# Tuning an antibody against a YdhG-like protein

The target is a YdhG-like domain-containing protein from Bacillales: MHPVKDPQVDEFIERLENPVQDIVSELRTLVFEAYPEMDEGFKWDKPSYAKEGLVCYMQTAKGHVNFGFYRGAELRDESNLLEGDGKKMRHVRLNRTDEIKSDELKLLIWDAVELNRK

The starting binder is an antibody Fv: VH: QVQLQQSAAELARPGASVKMSCKASGYTYNSFEFHWVKQRPGQGLEWIGYITSDGRFKEYNQNFKDKTTLTADKSSSTAYMQLNSLTSEDSAVYYCARNGKGGELAYWGQGTLVTVSA VL: DIVLTQSPASLAVSLGQRATISCRASESVRDDFGDQLNWFQQTPGQPPKLLIYGGSNLASGVPARFSGSGSGTDFSLNIHPMEEDDTAMYFCQQNDPSSQTFGGGTKLEIK

The two are predicted to dock like this:
């Protein structure tokens, strides 16, 4: 277990207000629980995650967080969590921490990493 | 004030390799992206790829994946691009560019001219 | 890969008049981060200069006579009024986080 956290993401989280701050913090923990060796960065003014390619991101708004997948359109999404109509990106909209479906999201994160390995 | 200083022009033979640099100044912290763009004389612009200033994230245009190697040195705020197996098709000006807050290519270096001559 | 088709390839405009350059994408450039379509100016011997980002946002230091419009697949760059310094090549660009492409360019001259 070797999570390497980016100080820019720490600073970003510190500036957020709840409920968004709690959602982002829980998602960050979830990402590293799913894949401890995930590379965390800060791109396009948001937390961004990569492993052998782009995996997922956290896009914040005043009252919600979109937990997004750069290659979301290629994911099987067996739990039907993903929304969006762009070519590649899909996301899960989260207004509260109790909406975070931890096991299902961990599978999506893992599957997204596996997409980059093909 | 962000500035990008690129290394001097290169003259090389077919089959050789060249390595050019792009040094960013005007900021002393925060991760950012160095993008690379090719322009042959009288022709348009081709995106090669990017690397973050700390080297943790990279993406390559598929057409350049086997041609180029991107590296970065965080301590000197310098990115490097190596071109391998040079042919006359590689004769071009190579620009580095740095992203702005929204990911847009807001800052550009002066370009490095590479001439491949038999 | 998203193909960007610019039109016209060349354009001559009188001083003070309006220049309009079109960019059409082979598929939508809209993603979770917005319309990923930018405009650049390039004079000979110089690097590209960012004019417009996100379809319609004016880049820092760019005069208000430059404007961008459109969404999805169809975008335009407008220059009004046309000035001498605007003689240049103009490129549109889509900037998907993992793949980026440029249009073929439009040469703009004073008539």
């Amino acid at each position: 277990m070797h999570p390497v956290k980016d100080p820019q993401v720490d600073e970003f989280i510190e500036r957020l207000e709840n409920p968004v701050q709690d959602i982002v913090s829980e998602l960050r923990t979830l990402v590293f629980e799913a894949y401890p060796e995930m590379d965390e960065g800060f791109k396009w003014d948001k937390p961004s995650y990569a492993k052998e390619g782009l995996v997922c991101y956290m896009q914040t708004a005043k009252g919600h967080v979109n937990f997004g997948f750069y290659r979301g359109a290629e994911l099987r999404d067996e739990s039907n969590l993903l929304e969006g109509d762009g070519k590649k990106m899909r996301h899960v909209r989260l207004n509260r921490t109790d909406e975070i479906k931890s096991d299902e999201l961990k599978l999506l994160i893992w599957d997204a990493v596996e997409l980059n390995r093909k | 004030q962000v500035q990008l200083q690129q290394s001097a022009a290169e003259l090389a033979r077919p089959g050789a390799s060249v390595k050019m640099s792009c040094k960013a100044s005007g900021y002393t912290y925060n991760s950012f992206e160095f993008h690379w763009v090719k322009q042959r004389p009288g022709q348009g612009l081709e995106w090669i790829g990017y690397i973050t200033s700390d080297g943790r994230f990279k993406e390559y245009n598929q057409n350049f994946k086997d041609k180029t190697t991107l590296t970065a040195d965080k301590s000197s705020s310098t990115a490097y691009m190596q071109l391998n197996s040079l042919t006359s098709e590689d004769s071009a000006v190579y620009y580095c560019a740095r992203n702005g807050k929204g990911g847009e290519l807001a800052y550009w270096g002066q370009g490095t001219l590479v001439t491949v001559s038999a | 890969d998203i193909v960007l088709t610019q039109s016209p390839a060349s354009l001559a405009v009188s001083l003070g008049q309006r220049a309009t350059i079109s960019c059409r994408a082979s598929e939508s450039v809209r993603d979770d981060f917005g319309d990923q379509l930018n405009w650049f100016q390039q004079t000979p011997g110089q690097p590209p200069k960012l004019l417009i980002y996100g379809g319609s946002n004016l880049a820092s230091g760019v005069p208000a006579r430059f404007s961008g419009s459109g969404s999805g697949t169809d975008f335009s760059l407008n220059i009004h009024p046309m000035e001498e310094d605007d003689t240049a090549m103009y490129f549109c660009q889509q900037n998907d986080p993992s793949s980026q492409t440029f249009g073929g360019g439009t040469k703009l001259e004073i008539k």

Binder residues are marked HC (heavy chain) or LC (light chain) and numbered sequentially along each chain; unmarked residues are the target's. All structures and outcomes come from comparing computed models, not from measurement.

The site is mostly strands and loops. The HC meets Asp6, Gln8, Lys43 and the surface around Gly41 and Ala50. The LC covers Trp44, Tyr57, Tyr70, Met89 and His91, with salt bridges to Lys87 and Lys88. Each mutant is built on the best design so far, the incumbent, and compared with it.

## 1. HC 58 and LC 98

What happens with leucine in place of HC Lys58 and glutamate in place of LC Ser98?

Result: The pair is predicted to be neutral, and the incumbent stays. LC Glu98 forms a salt bridge with Lys88, which the serine only grazed, while HC 58 makes no lasting contact either way. Lys88 already pairs with LC Asp96, so another acid may add little.

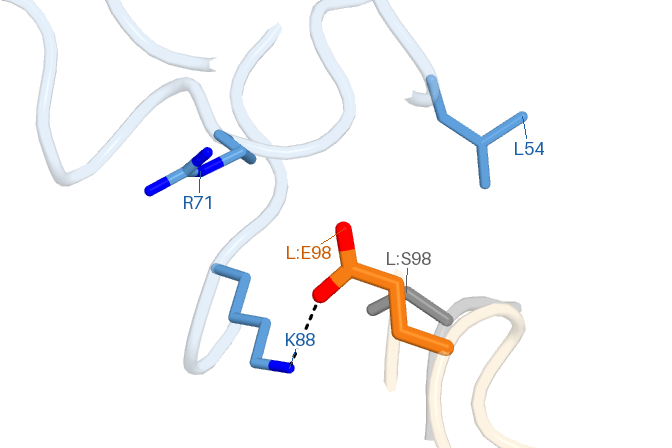
Glutamate in place of LC Ser98 near Leu54, Arg71 and Lys88, with the old side chain gray, the new one orange and the target blue. Only one of the repeated predictions is pictured each time, with dashes for its possible hydrogen bonds; some don't hold up in repeat predictions, and the text doesn't count them.

## 2. HC 31 and LC 31

How about histidine in place of HC Ser31 and asparagine in place of LC Asp31?

Result: Predicted affinity increases, and both swaps carry forward. The serine reached Gln8 through a backbone hydrogen bond; the histidine bonds to Gln8 and also rests against Phe42. LC 31 still touches Met89, and HC Lys101 gains contact with Asp45. The added ring may help, though neither swap is tested alone.

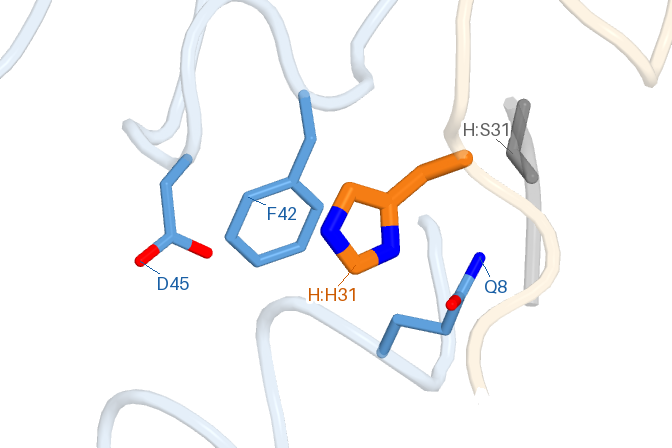
Histidine in place of HC Ser31, with Gln8, Phe42 and Asp45.

## 3. HC 50, HC 101 and LC 97

What follows from glutamate in place of HC Tyr50, tyrosine in place of HC Lys101 and tryptophan in place of LC Pro97?

Result: Computed binding goes down. HC Glu50 trades ring packing for a salt bridge with Lys43, and HC Tyr101 stays against Asp45. The tryptophan spreads to Leu54, Arg71 and Lys88 but lacks the proline's backbone hydrogen bond to Lys43. Broader contact apparently does not repay what is lost.

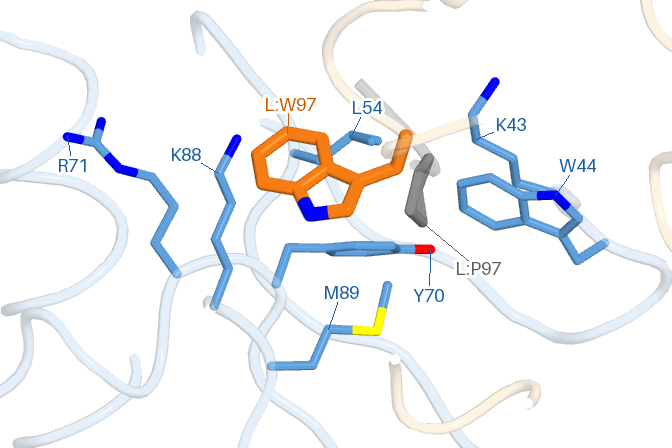
Tryptophan in place of LC Pro97, among Lys43, Trp44, Tyr70 and Met89.

## 4. LC 97 and LC 98

How does the binder fare with arginine in place of LC Pro97 and threonine in place of LC Ser98?

Result: It is predicted to bind far worse. The proline's contacts with Lys43, Trp44, Tyr70 and Met89 vanish, and the arginine lies against Lys87 and Lys88, where positive charges may repel. LC Asp96 loses its salt bridge, and the threonine finds no stable partner.

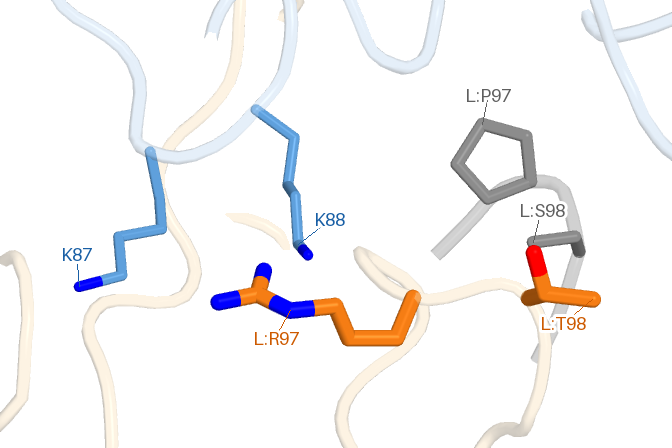
Arginine and threonine in place of LC Pro97 and Ser98 near Lys87 and Lys88, with the old binder laid onto the new pose.

## 5. LC 33 and LC 98

What about arginine in place of LC Phe33 and isoleucine in place of LC Ser98?

Result: The calculation disfavors this mutant. The phenylalanine nestled among Trp44, Lys46, Tyr57, Gln59 and Met89; the arginine packs only against Trp44 and brings its charge close to Lys46. That probably outweighs the isoleucine's new contacts with Leu54 and Arg71.

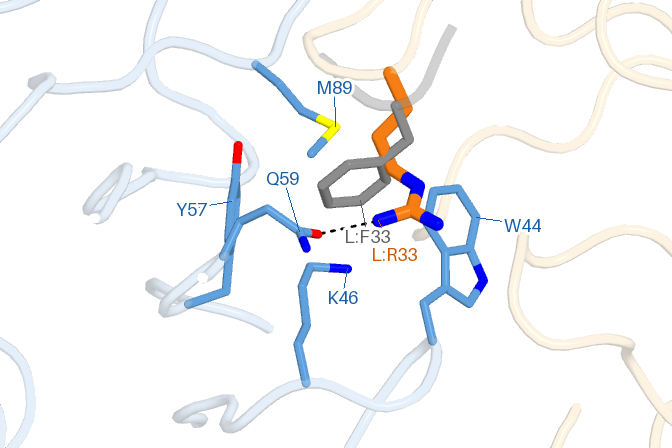
Arginine in place of LC Phe33, with Trp44, Lys46, Tyr57, Gln59 and Met89.

## 6. HC 56 and LC 32

What is the effect of histidine in place of HC Arg56 and leucine in place of LC Asp32?

Result: Predicted affinity decreases. The histidine still bonds to the Glu40 backbone, but the salt bridge with Asp6 becomes a hydrogen bond. The leucine side chain cannot reproduce the aspartate's hydrogen bonds to Tyr57 and His91. Either loss could matter, despite new bonds to Gln8 and Lys87 elsewhere.

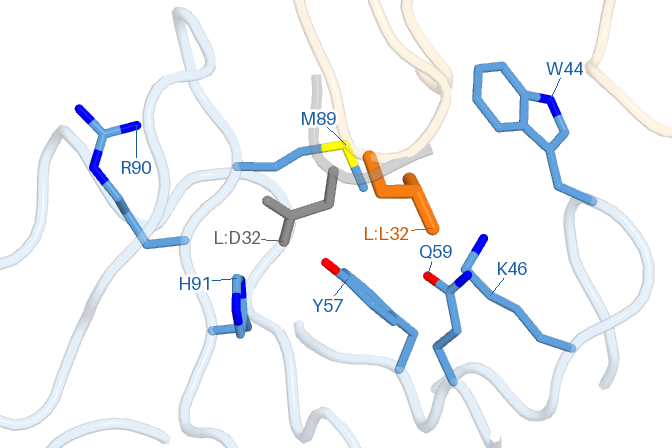
Leucine in place of LC Asp32, near Tyr57, Gln59, Met89 and His91.

## 7. HC 57 and LC 97

What comes of tyrosine in place of HC Phe57 and leucine in place of LC Pro97?

Result: The pair is predicted to be deleterious. The phenylalanine lay across Asp39, Gly41, Ser48 and Ala50, whereas the tyrosine keeps only Ala50, perhaps because its hydroxyl fits poorly. The leucine preserves the proline's hydrophobic contacts but not the backbone bond to Lys43.

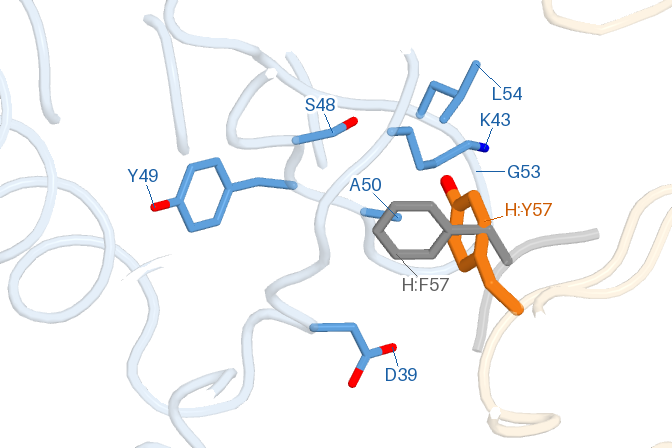
Tyrosine in place of HC Phe57, near Asp39, Ser48 and Ala50.

## 8. HC 50, HC 57 and LC 31

What if leucines stand in place of HC Tyr50 and HC Phe57, with histidine in place of LC Asn31?

Result: Computed binding goes down sharply. HC Leu50 hardly reaches Lys43, HC Leu57 loses Ser48 and Ala50, and HC His31 no longer bonds to Gln8. The LC histidine adds contact with Trp44, but the leucines seem to cover this surface less well than flat rings.

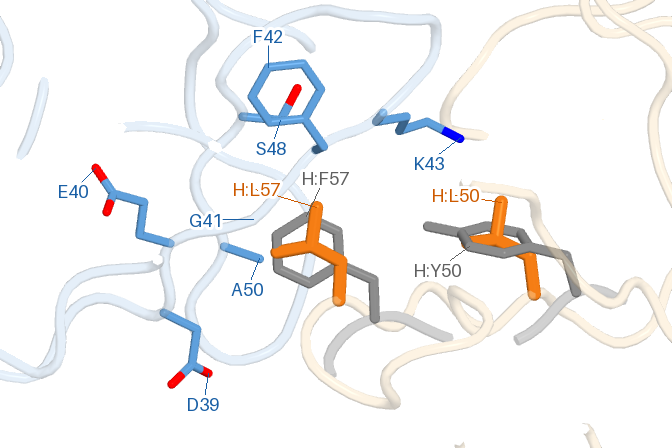
Leucines in place of HC Tyr50 and Phe57, with Asp39, Gly41, Lys43, Ser48 and Ala50.

## 9. HC 103 and LC 33

What happens with aspartate in place of HC Gly103 and lysine in place of LC Phe33?

Result: This mutant is predicted to bind far worse, and no reliable complex emerges, so its contacts cannot be read. The glycine only brushed Trp44. As with arginine earlier, replacing the ring beside Lys46 with a positive charge is a plausible cause.

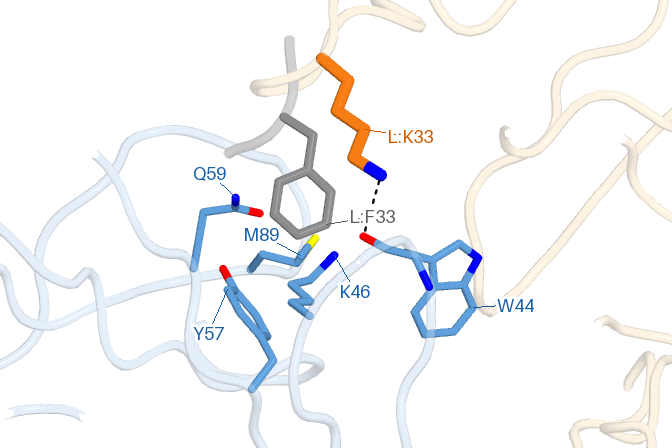
Lysine in place of LC Phe33, with Trp44, Lys46 and Tyr57.

## 10. HC 57, LC 96 and LC 97

How about tyrosine in place of HC Phe57, leucine in place of LC Asp96 and methionine in place of LC Pro97?

Result: The calculation strongly disfavors the trio, and the binder's placement is again uncertain. Leucine cannot form the aspartate's salt bridge with Lys88, and the other swaps alter well-packed residues, but the blame cannot be divided.

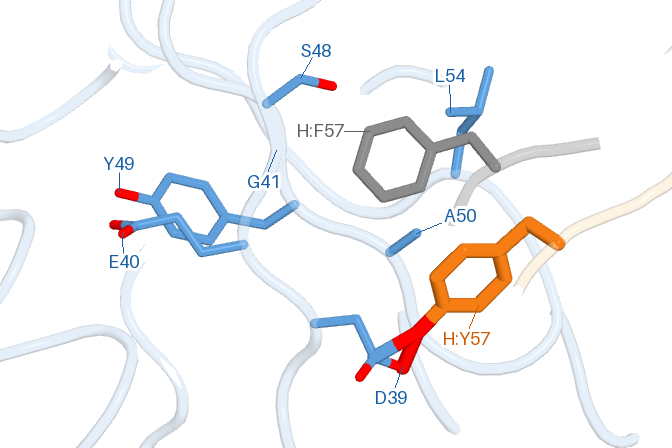
Tyrosine in place of HC Phe57, with Asp39, Gly41, Ser48 and Ala50.

## 11. HC 31, LC 30 and LC 97

What follows from tyrosine in place of HC His31, lysine in place of LC Arg30 and leucine in place of LC Pro97?

Result: Predicted affinity decreases steeply. The tyrosine touches Gln8 without hydrogen bonding and leaves Phe42, suggesting that not just any ring will do. The leucine gains Lys88 but loses Trp44 and the bond to Lys43. LC 30 remains peripheral, near Gly86.

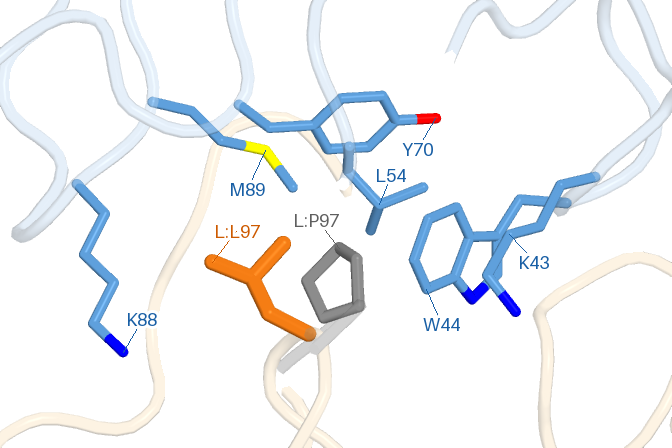
Leucine in place of LC Pro97, with Lys43, Trp44, Tyr70, Lys88 and Met89.

## 12. HC 55 and HC 102

What is the effect of serine in place of HC Gly55 and alanine in place of HC Gly102?

Result: Computed binding goes up, making this the incumbent. The contacts do not explain why: HC 55 stays clear of the target, and HC 102 still only skims Trp44. Replacing flexible glycines may steady the loops.

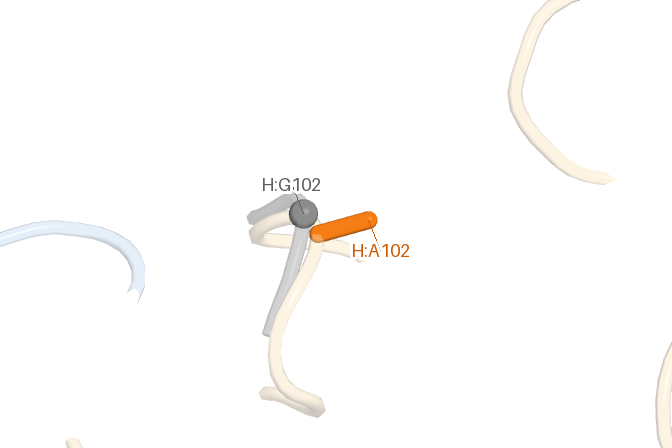
Alanine in place of HC Gly102, with no target residue close enough to draw.

## 13. HC 30, HC 53 and HC 56

What about aspartate in place of HC Asn30, asparagine in place of HC Ser53 and lysine in place of HC Arg56?

Result: The calculation favors this mutant, and all three swaps carry forward. The lysine keeps the salt bridge with Asp6 and bonds to the Glu40 backbone, as the arginine did in earlier models. HC 30 and HC 53 make little or no contact, and HC Phe57 loses touch with Glu40. The source of the gain is unclear.

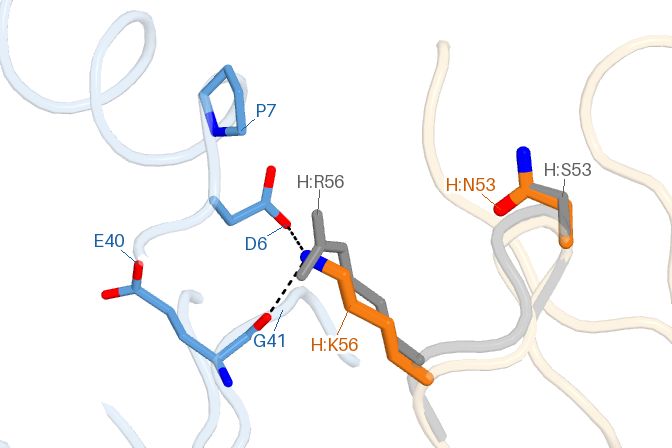
Lysine in place of HC Arg56 and asparagine in place of HC Ser53, with Asp6, Pro7, Glu40 and Gly41.

## 14. HC 54 and LC 32

What comes of serine in place of HC Asp54 and tyrosine in place of LC Asp32?

Result: The mutant is predicted to bind worse. The serine removes a negative charge near Asp6, and the tyrosine packs widely and bonds to Asn66. However, the hydrogen bonds to Tyr57 and His91 disappear, as they did with leucine, which may be the greater cost.

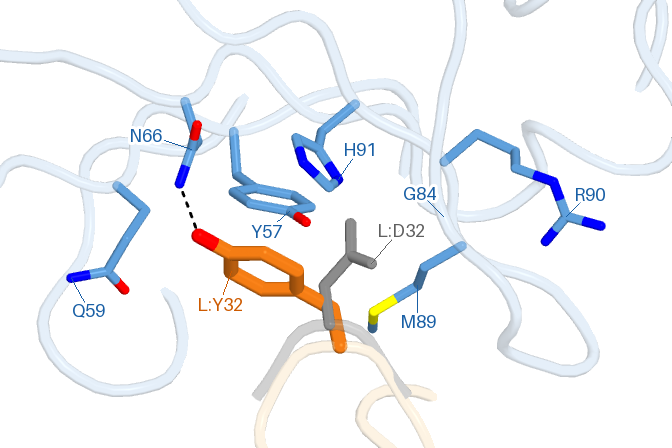
Tyrosine in place of LC Asp32, with Tyr57, Gln59, Asn66 and His91.

## 15. LC 96 and LC 97

What happens with tryptophans in place of LC Asp96 and LC Pro97?

Result: The pair is predicted to be strongly deleterious. LC Trp96 leans on Lys87 and Lys88 without a salt bridge, while LC Trp97 loses Lys43 and Trp44. The bulky rings probably keep this loop from seating.

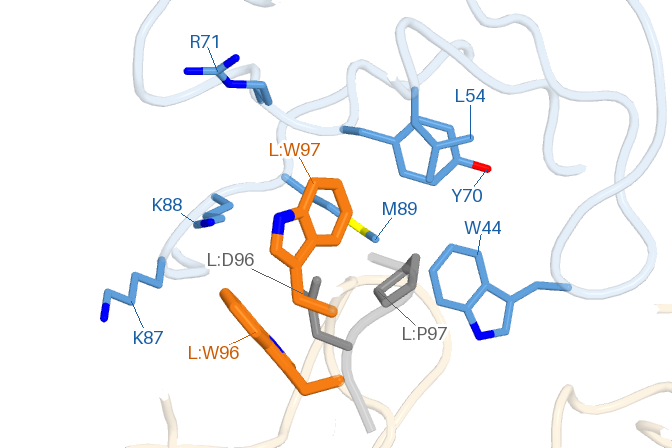
Tryptophans in place of LC Asp96 and Pro97, with Trp44, Tyr70, Lys87, Lys88 and Met89.

## What the predictions favor

The best design is mutant 13, which includes the swaps from mutants 2 and 12. It has a confidently modelled interface and is predicted to bind far better than the start: VH: QVQLQQSAAELARPGASVKMSCKASGYTYDHFEFHWVKQRPGQGLEWIGYITNDSKFKEYNQNFKDKTTLTADKSSSTAYMQLNSLTSEDSAVYYCARNGKAGELAYWGQGTLVTVSA VL: DIVLTQSPASLAVSLGQRATISCRASESVRNDFGDQLNWFQQTPGQPPKLLIYGGSNLASGVPARFSGSGSGTDFSLNIHPMEEDDTAMYFCQQNDPSSQTFGGGTKLEIK

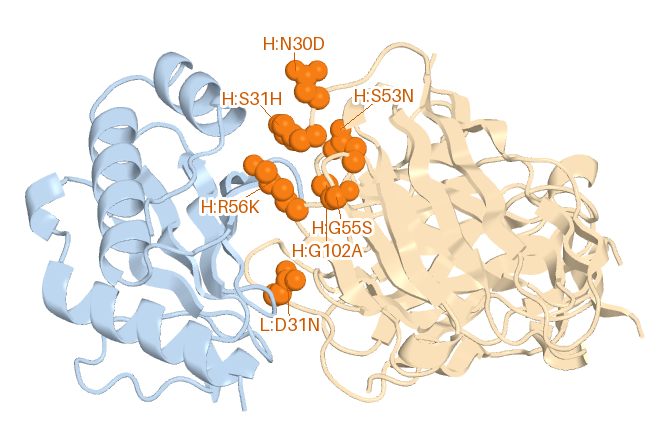
The final complex, with the target pale blue, the binder pale orange and side chains that differ from the start as orange spheres.

The predictions favor a hydrophobic core: phenylalanine at LC 33 among Trp44, Tyr57 and Met89, proline at LC 97 against Trp44 and Tyr70 with its backbone bonded to Lys43, and phenylalanine at HC 57 over Gly41 and Ala50. HC Tyr50 flanks Lys43, and histidine suits HC 31, beside Gln8 and Phe42.

Around that core, they favor matched polar partners: aspartate at LC 32 for Tyr57 and His91, aspartate at LC 96 for Lys88, and a positive side chain at HC 56 for Asp6. HC Glu33 and LC Glu27, never varied, pair with Lys43 and Lys87.

Avoid positive charge at LC 33 or LC 97, and avoid trading those polar partners for bulk. Every mutant replacing LC Pro97 is disfavored, while the predicted gains come with modest swaps around the core. Because swaps always come in groups, each single-position preference remains an inference.